The surface this nanobody covers on bacterial acyl carrier protein is a patch of helices and loops, where acidic side chains lie alongside exposed hydrophobic ones.

The target's sequence is: MNSREKIRHFVVDNFLFGEDSSLKWDTSFLDDGIVDSTGILELVAFLESEFGVRIADDELVPDNLDSINKVARFIDRKLGGEPLQLSPSLMIA

The starting nanobody's sequence is: QVQLVETGGGLVQAGGSLRLSCVASGGTSSIYQMGWFRQAPGKERDFVAGINFESGNLYYQDSVKGRFTISRDNAKNTVYLQMNSLKPEDTAVYYCKAKLLLLSGGVTAVHVWGRGTLVTVSS

A model of the two together, with the target as the first chain:
């Protein structure tokens, strides 16, 4: 299961009671009330455990955490090696 | 320790109504979600309805939408399930569940279940 699928599965099971009909890859967690301020703490604990990363307090920002896609990109950056080039495709979402 | 007690189950005719209550007691300040699940004989336990305490968002399984309503009183630690237009396929043991978030030394999710209350819907 890739990073996005692991993150989606966790969000659905832990915040949506298994009901995934309204959750899209770019759905805002904050705007839709899916992951509230308490839930962010649980999400961060999951990410640190599942992916073996450390997330600093100053990284707890919507640009990193406010959708499945944003979380997945953030985790991929923390796990990735040195980039060979910046991809213009990140500018589309 | 948090404890959950369900009440309100019983025998009802098809088309009838029941109201279930779930009262949480003990160290309840850490509860941030509560919900109802049900288990029919020979079936797995299924989600029915849930409420997030901070956002106020309500969630329902498709088969109960429009018939069941989850609600919470102003005390914040009691939830209700109003079940209208009951069908024989709603017959099950109904369980209350609470999800707690413990912040001591890290972040730990804890799940607490009630003992269940039997709902029987006769045809």

Residues are numbered sequentially along each chain, with no antibody numbering scheme. Every structure here is computed rather than measured, and every verdict on binding is a prediction from the modelled interface.

At the start, the binder's Q33, F47 and Y59 gather around the target's F17. In CDR2, E54 sits near the target's D36. In CDR3, K99 reaches the target's N14 and E42, while L101 and V107 rest on the helix carrying E42. Mutations are always in the binder, and each trial is made on the working design, the best so far, and compared with it.

What happens with E54R+Y59G+A109Y? The variant is predicted to bind far more weakly, and the model cannot place it reliably. Arginine might seem a natural neighbor for the target's D36, but the change gives up glutamate's hydrogen bonds to S37 and T38. Glycine also removes the ring covering the target's L16 and F17, and tyrosine adds bulk near E42. Any of these could be responsible, and the starting design stays.

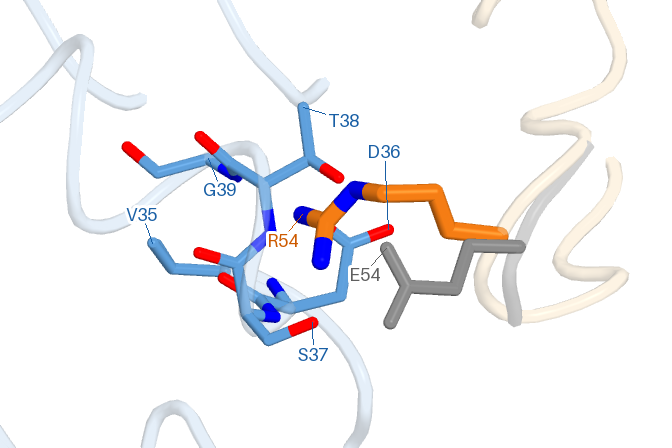
E54R, laid onto the earlier pose near the target's D36, S37 and T38, with the old side chain gray, the new one orange and target residues blue. Here and below, any dashes link polar atoms that lie close in one sampled model; the discussion ignores those that don't recur across predictions.

How does M34I+N52I fare? Computed binding goes up. In CDR2, N52 only grazed the target's D36, whereas I52 lies against F17, plausibly giving that ring a hydrophobic partner. The binder's position 34 merely brushes F17 before and after. Elsewhere, L103 takes over from Y32 against the target's T38, and E54 loses its hydrogen bond to S37. The pair enters the working design.

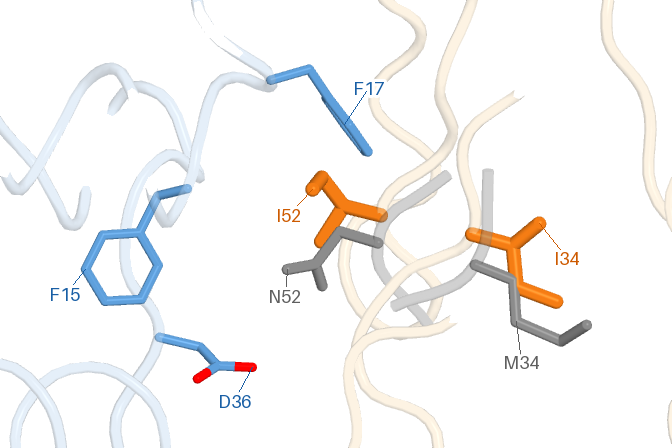
N52I and M34I, with the target's F15, F17 and D36.

What does Y32R do in CDR1? It is computed to be favorable, and it is kept. The tyrosine lay against the target's F15 and D36. Arginine forms a salt bridge with D36 and both touches and hydrogen-bonds to T38, so a positive charge appears to suit this acidic spot. The binder's E54 regains its bond to S37, while L103 leaves T38.

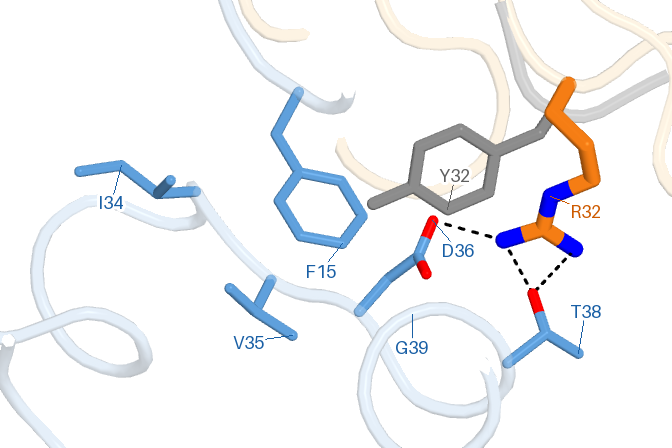
Y32R, with the target's F15, D36 and T38.

And Q33S+K99R+V107P? This variant is predicted to bind more tightly, and all three mutations go forward. Like lysine, R99 bonds to the backbone of the target's N14 and pairs with E42, but its broad guanidinium group also reaches D36, and the side chain lies against N14 and F15. The binder's S33 still touches F17, while P107 makes less contact than valine did. The binder's S55 gains a bond to the target's G33 backbone as N57 loses one. Arginine's reach is an appealing explanation, though it is not tested alone.

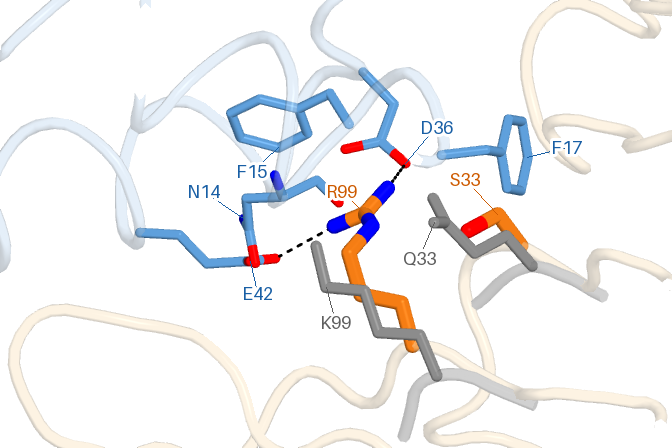
K99R and Q33S, with the target's N14, F15, F17, D36 and E42.

Where does S33D+N57T+R99N lead? Computed binding drops steeply, no dependable pose emerges, and the working design stands. Asparagine lacks the length and charge with which R99 bridged the target's D36 and E42. Aspartate puts a charge beside the target's F17, and threonine may miss the bond N57 made to the D32 backbone.

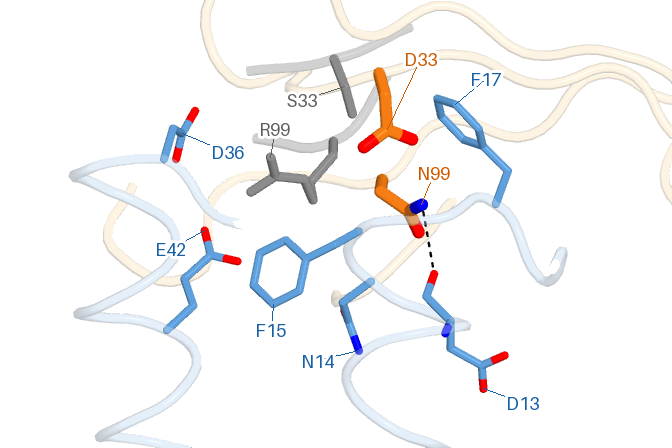
R99N and S33D, with the target's N14, F17, D36 and E42.

What about I51N+E54H+A109S? The variant is more likely to bind, by the model, and becomes the working design. Histidine gives up glutamate's bonds to the target's S37, but removes a negative charge beside D36 and lies along G33, V35 and D36. Where A109 simply touched the target's E42, serine's hydroxyl allows hydrogen bonds to N14 and E42. Position 51 stays marginal. The binder's N57 regains the target's G33 backbone, and H111 meets N14. Both R32 and R99 lose their salt bridges to D36, so those appear dispensable here.

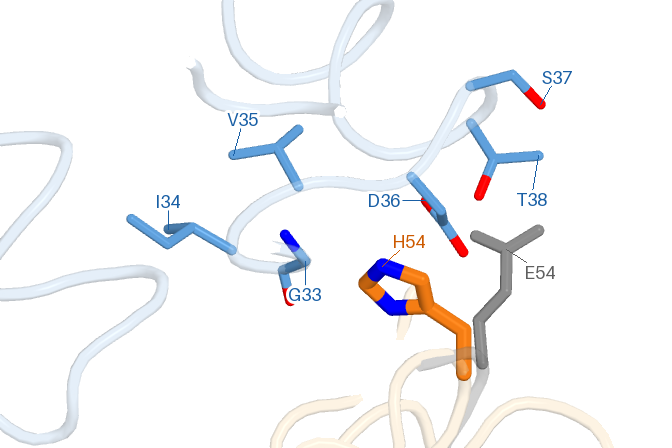
E54H, with the target's G33, V35, D36 and S37.

How does the model judge G35A+R99D+L101V? It is computed to be strongly unfavorable, has no trustworthy pose, and is dropped. Aspartate puts a negative charge where R99 paired with the target's E42, which probably repels. Valine also shortens the side chain covering the target's T38 and E42, and alanine adds a methyl group near F17.

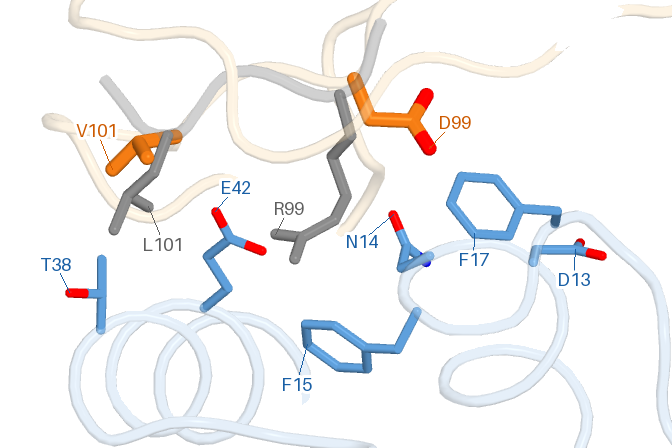
R99D and L101V, with the target's N14, F15, T38 and E42.

What follows from S33G+L101D? Predicted binding falls a long way, with no settled pose, so neither is kept. Glycine removes the small side chain touching the target's F17. Aspartate replaces a leucine lying on the target's T38 and E42, and like charges may then push apart.

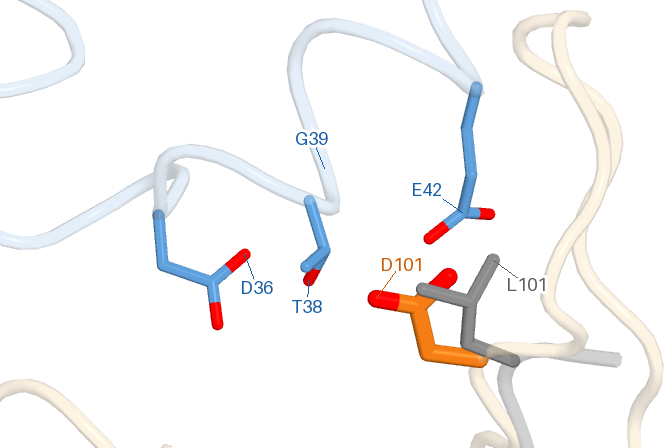
L101D, laid onto the earlier pose near the target's D36, T38 and E42.

Suppose the mutations are N51I+I52K+H54E? The variant is predicted to bind more weakly and is set aside. K52 still touches the target's F17 and adds hydrogen bonds to the backbone of F15, G33 and I34, while position 51 remains peripheral. E54 recovers the target's S37 but again brings like charge to D36, and the binder's S55 and H111 lose their contacts. New hydrogen bonds may not repay that repulsion or the cost of taking lysine out of water.

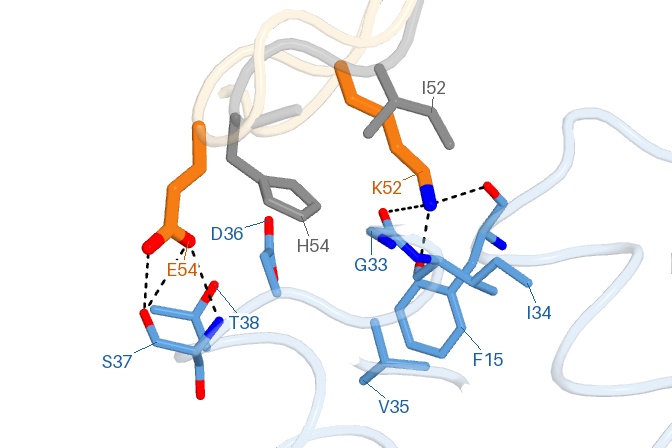
I52K and H54E, with the target's F15, G33, I34, D36 and S37.

What comes of S33R+G35R+Y59W? It is far less likely to bind, by the model, which finds no convincing placement, and it is discarded. All three binder positions border the target's F17, and all three grow. Crowding around that ring is a reasonable guess, however attractive arginines may look against an acidic protein.

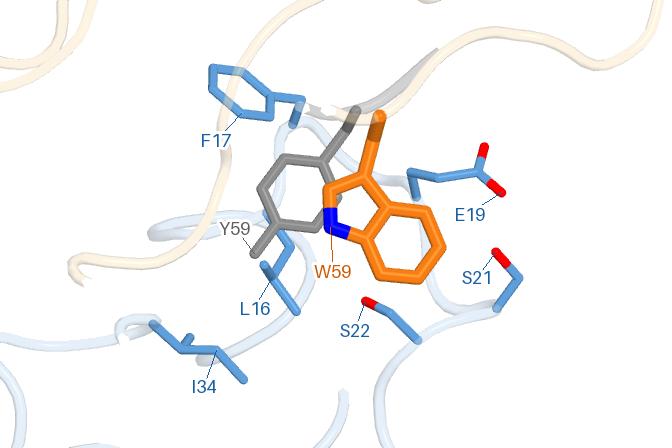
Y59W, laid onto the earlier pose near the target's L16, F17 and E19.

And Y59D+L101I+S109H? Computed binding goes down sharply, leaving no reliable pose and the working design unchanged. Aspartate trades the aromatic cover on the target's L16 and F17 for a charge. Histidine may be too large to reproduce serine's bonds to the target's N14 and E42, and isoleucine changes the shape resting on T38.

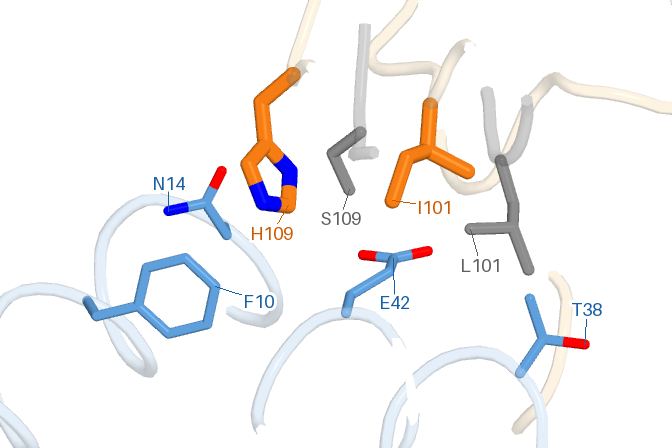
S109H and L101I, with the target's N14, T38 and E42.

What is the effect of H54A+R99L? The pair is computed to be very unfavorable, cannot be placed with confidence, and is left behind. Leucine might touch the target's F15, but its side chain can neither bond to N14 nor pair with E42. Alanine also removes most of what lay along the target's V35 and D36. Every replacement of R99 so far accompanies a large predicted loss, though always with other mutations.

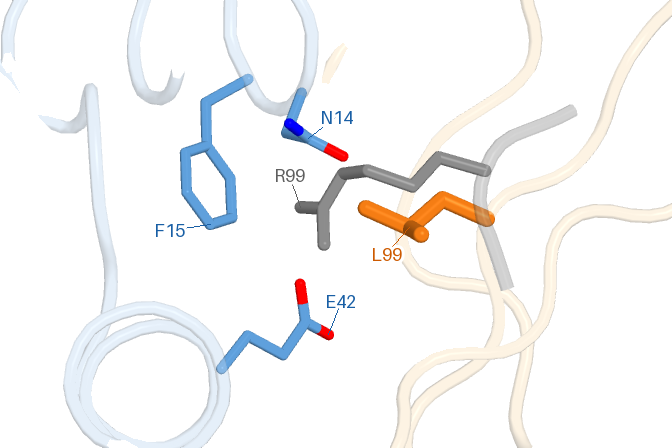
R99L, with the target's N14, F15 and E42.

How does I52L+L101N compare? Predicted binding is about the same, so the working design stays. L52 touches the target's F17 and I34 just as isoleucine did. N101 exchanges leucine's contact with the target's T38 and E42 for a hydrogen bond to E42. Unless the two effects cancel, position 101 can accept a neutral polar side chain.

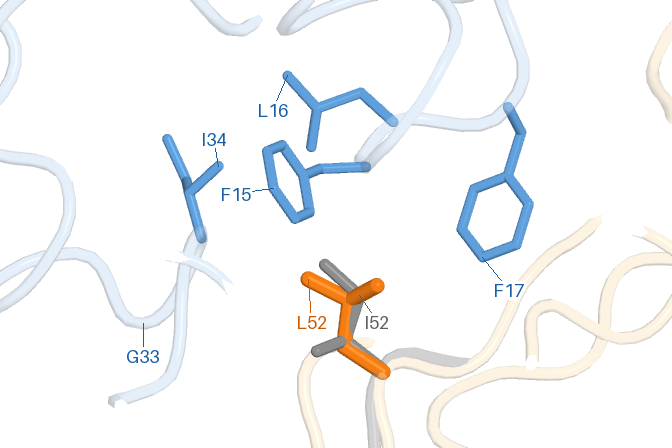
I52L, with the target's F17 and I34.

What does T108V do? Computed binding is essentially unchanged, and the mutation is not adopted. Neither side chain keeps a lasting contact with the target, so swapping a hydroxyl for a methyl has little to act on.

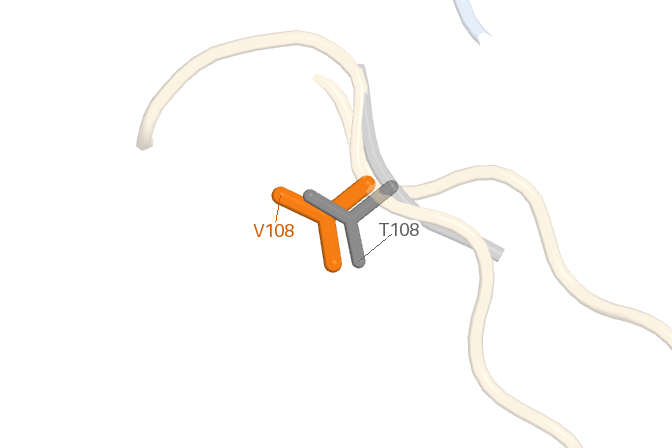
T108V, with no target residue close enough to be drawn.

What about G50I+H54W? The variant is predicted to bind much more weakly and is rejected, although it does have a pose. W54 touches the target's G33, V35 and D36 as histidine did. I50 now presses on the target's L16 and F17, and the binder's K97 and R99 also meet F17, but S33 and I52 lose it. N57 loses its bond to the target's G33. The added bulk may displace a better arrangement around the ring.

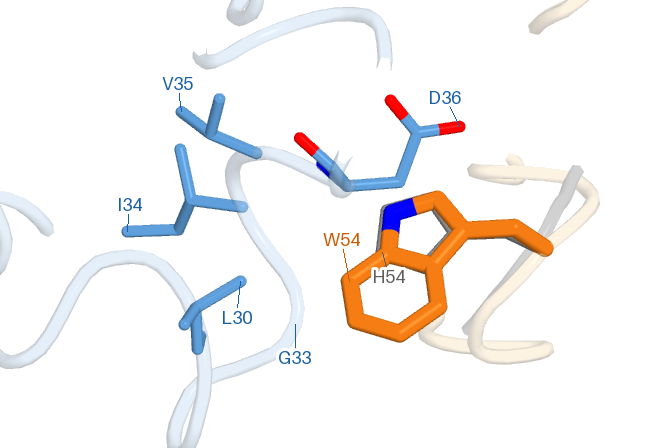
H54W, with the target's G33, V35 and D36.

Where does G35K+S55G leave things? It is much less likely to bind, by the model, and yields no credible pose, so the working design holds. Lysine places a long, charged chain where glycine just skimmed the target's F17. At position 55, the serine that touched the target's G33 and bonded to its backbone is gone. Either could matter.

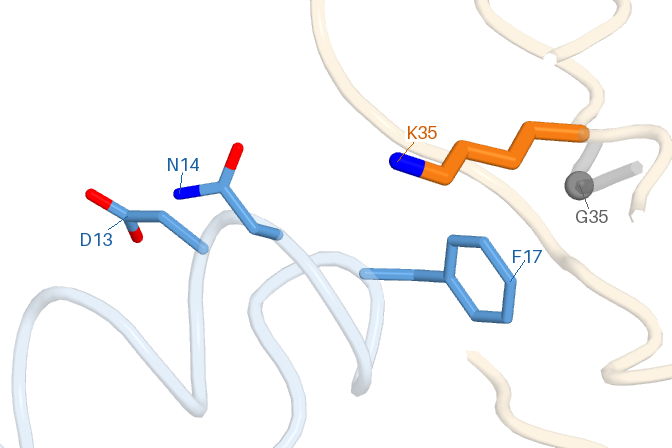
G35K, with the target's D13, N14 and F17.

What happens with G105V+T108V? Computed binding goes up, and both mutations are kept. Position 105 has no persistent target contact before or after, V108 only brushes the target's E42, and the binder's H111 stops resting on N14. These contacts do not explain the gain. Since T108V alone was neutral, G105V seems to matter, alone or in combination, perhaps by restricting the CDR3 loop.

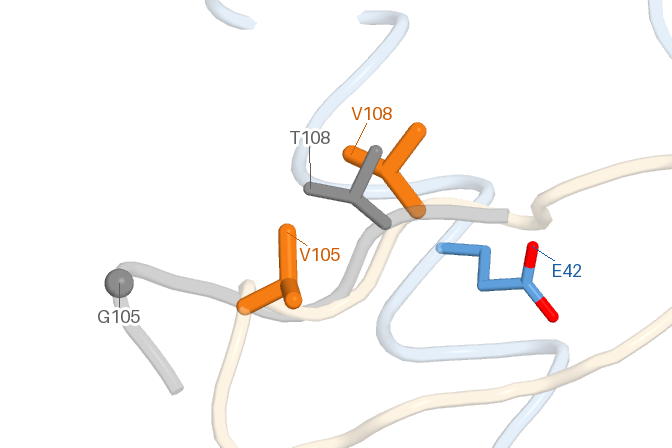
T108V and G105V, with the target's E42.

And S33M+L101E? The pair is computed to be strongly unfavorable, has no dependable pose, and is not kept. Methionine changes the side chain touching the target's F17, while glutamate sets a negative charge against E42. Repulsion would fit both the large predicted loss with aspartate at 101 and the tolerance of asparagine, though neither acid is tested alone.

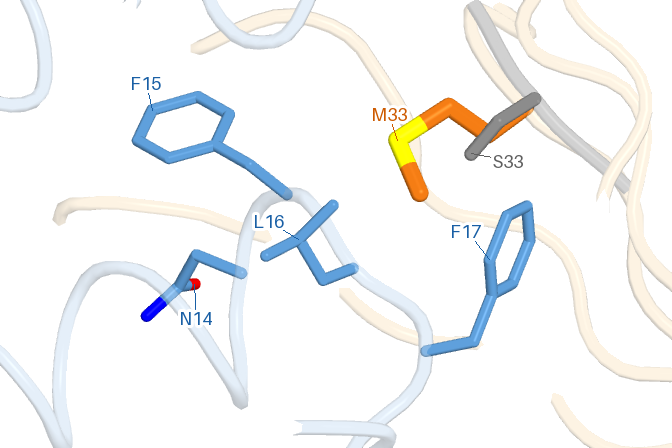
S33M, with the target's F15, L16 and F17.

The best design overall is the working design completed by G105V+T108V. It is predicted to bind far more tightly than the start, with a confidently modelled interface, and it carries Y32R+Q33S+M34I+I51N+N52I+E54H+K99R+G105V+V107P+T108V+A109S.

Its sequence is: QVQLVETGGGLVQAGGSLRLSCVASGGTSSIRSIGWFRQAPGKERDFVAGNIFHSGNLYYQDSVKGRFTISRDNAKNTVYLQMNSLKPEDTAVYYCKARLLLLSVGPVSVHVWGRGTLVTVSS

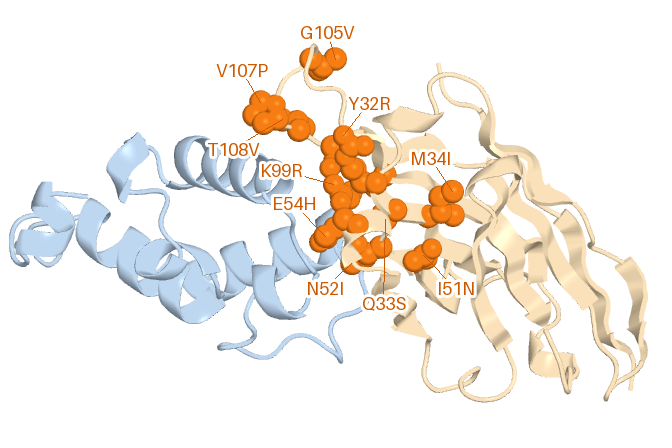
The final complex, with the target pale blue, the binder pale orange and side chains that differ from the start as orange spheres.

What, then, does this target want? The predictions favor a close-fitting enclosure for its F17, built from the binder's aromatic F37, F47 and Y59, an aliphatic residue at 52 and serine at 33, with glycines left at 35 and 50. Along the target's loop from D32 to D36, they favor histidine at binder position 54, with S55 and N57 bonding to the backbone. At the target's N14 and E42, they favor a long positive side chain at 99, a small hydrogen-bonding one at 109, and leucine or asparagine at 101, with H111 also bonding to N14 in the final model. Arginine at 32 and the valine pair at 105 and 108 improve predicted binding, though neither is among the final interface's main contacts.

The predictions argue against acids facing the target's D36 or E42, extra bulk around F17, and replacing the binder's R99 or Y59. Those warnings come from combined mutations, so they are firmer as a pattern than for any single residue.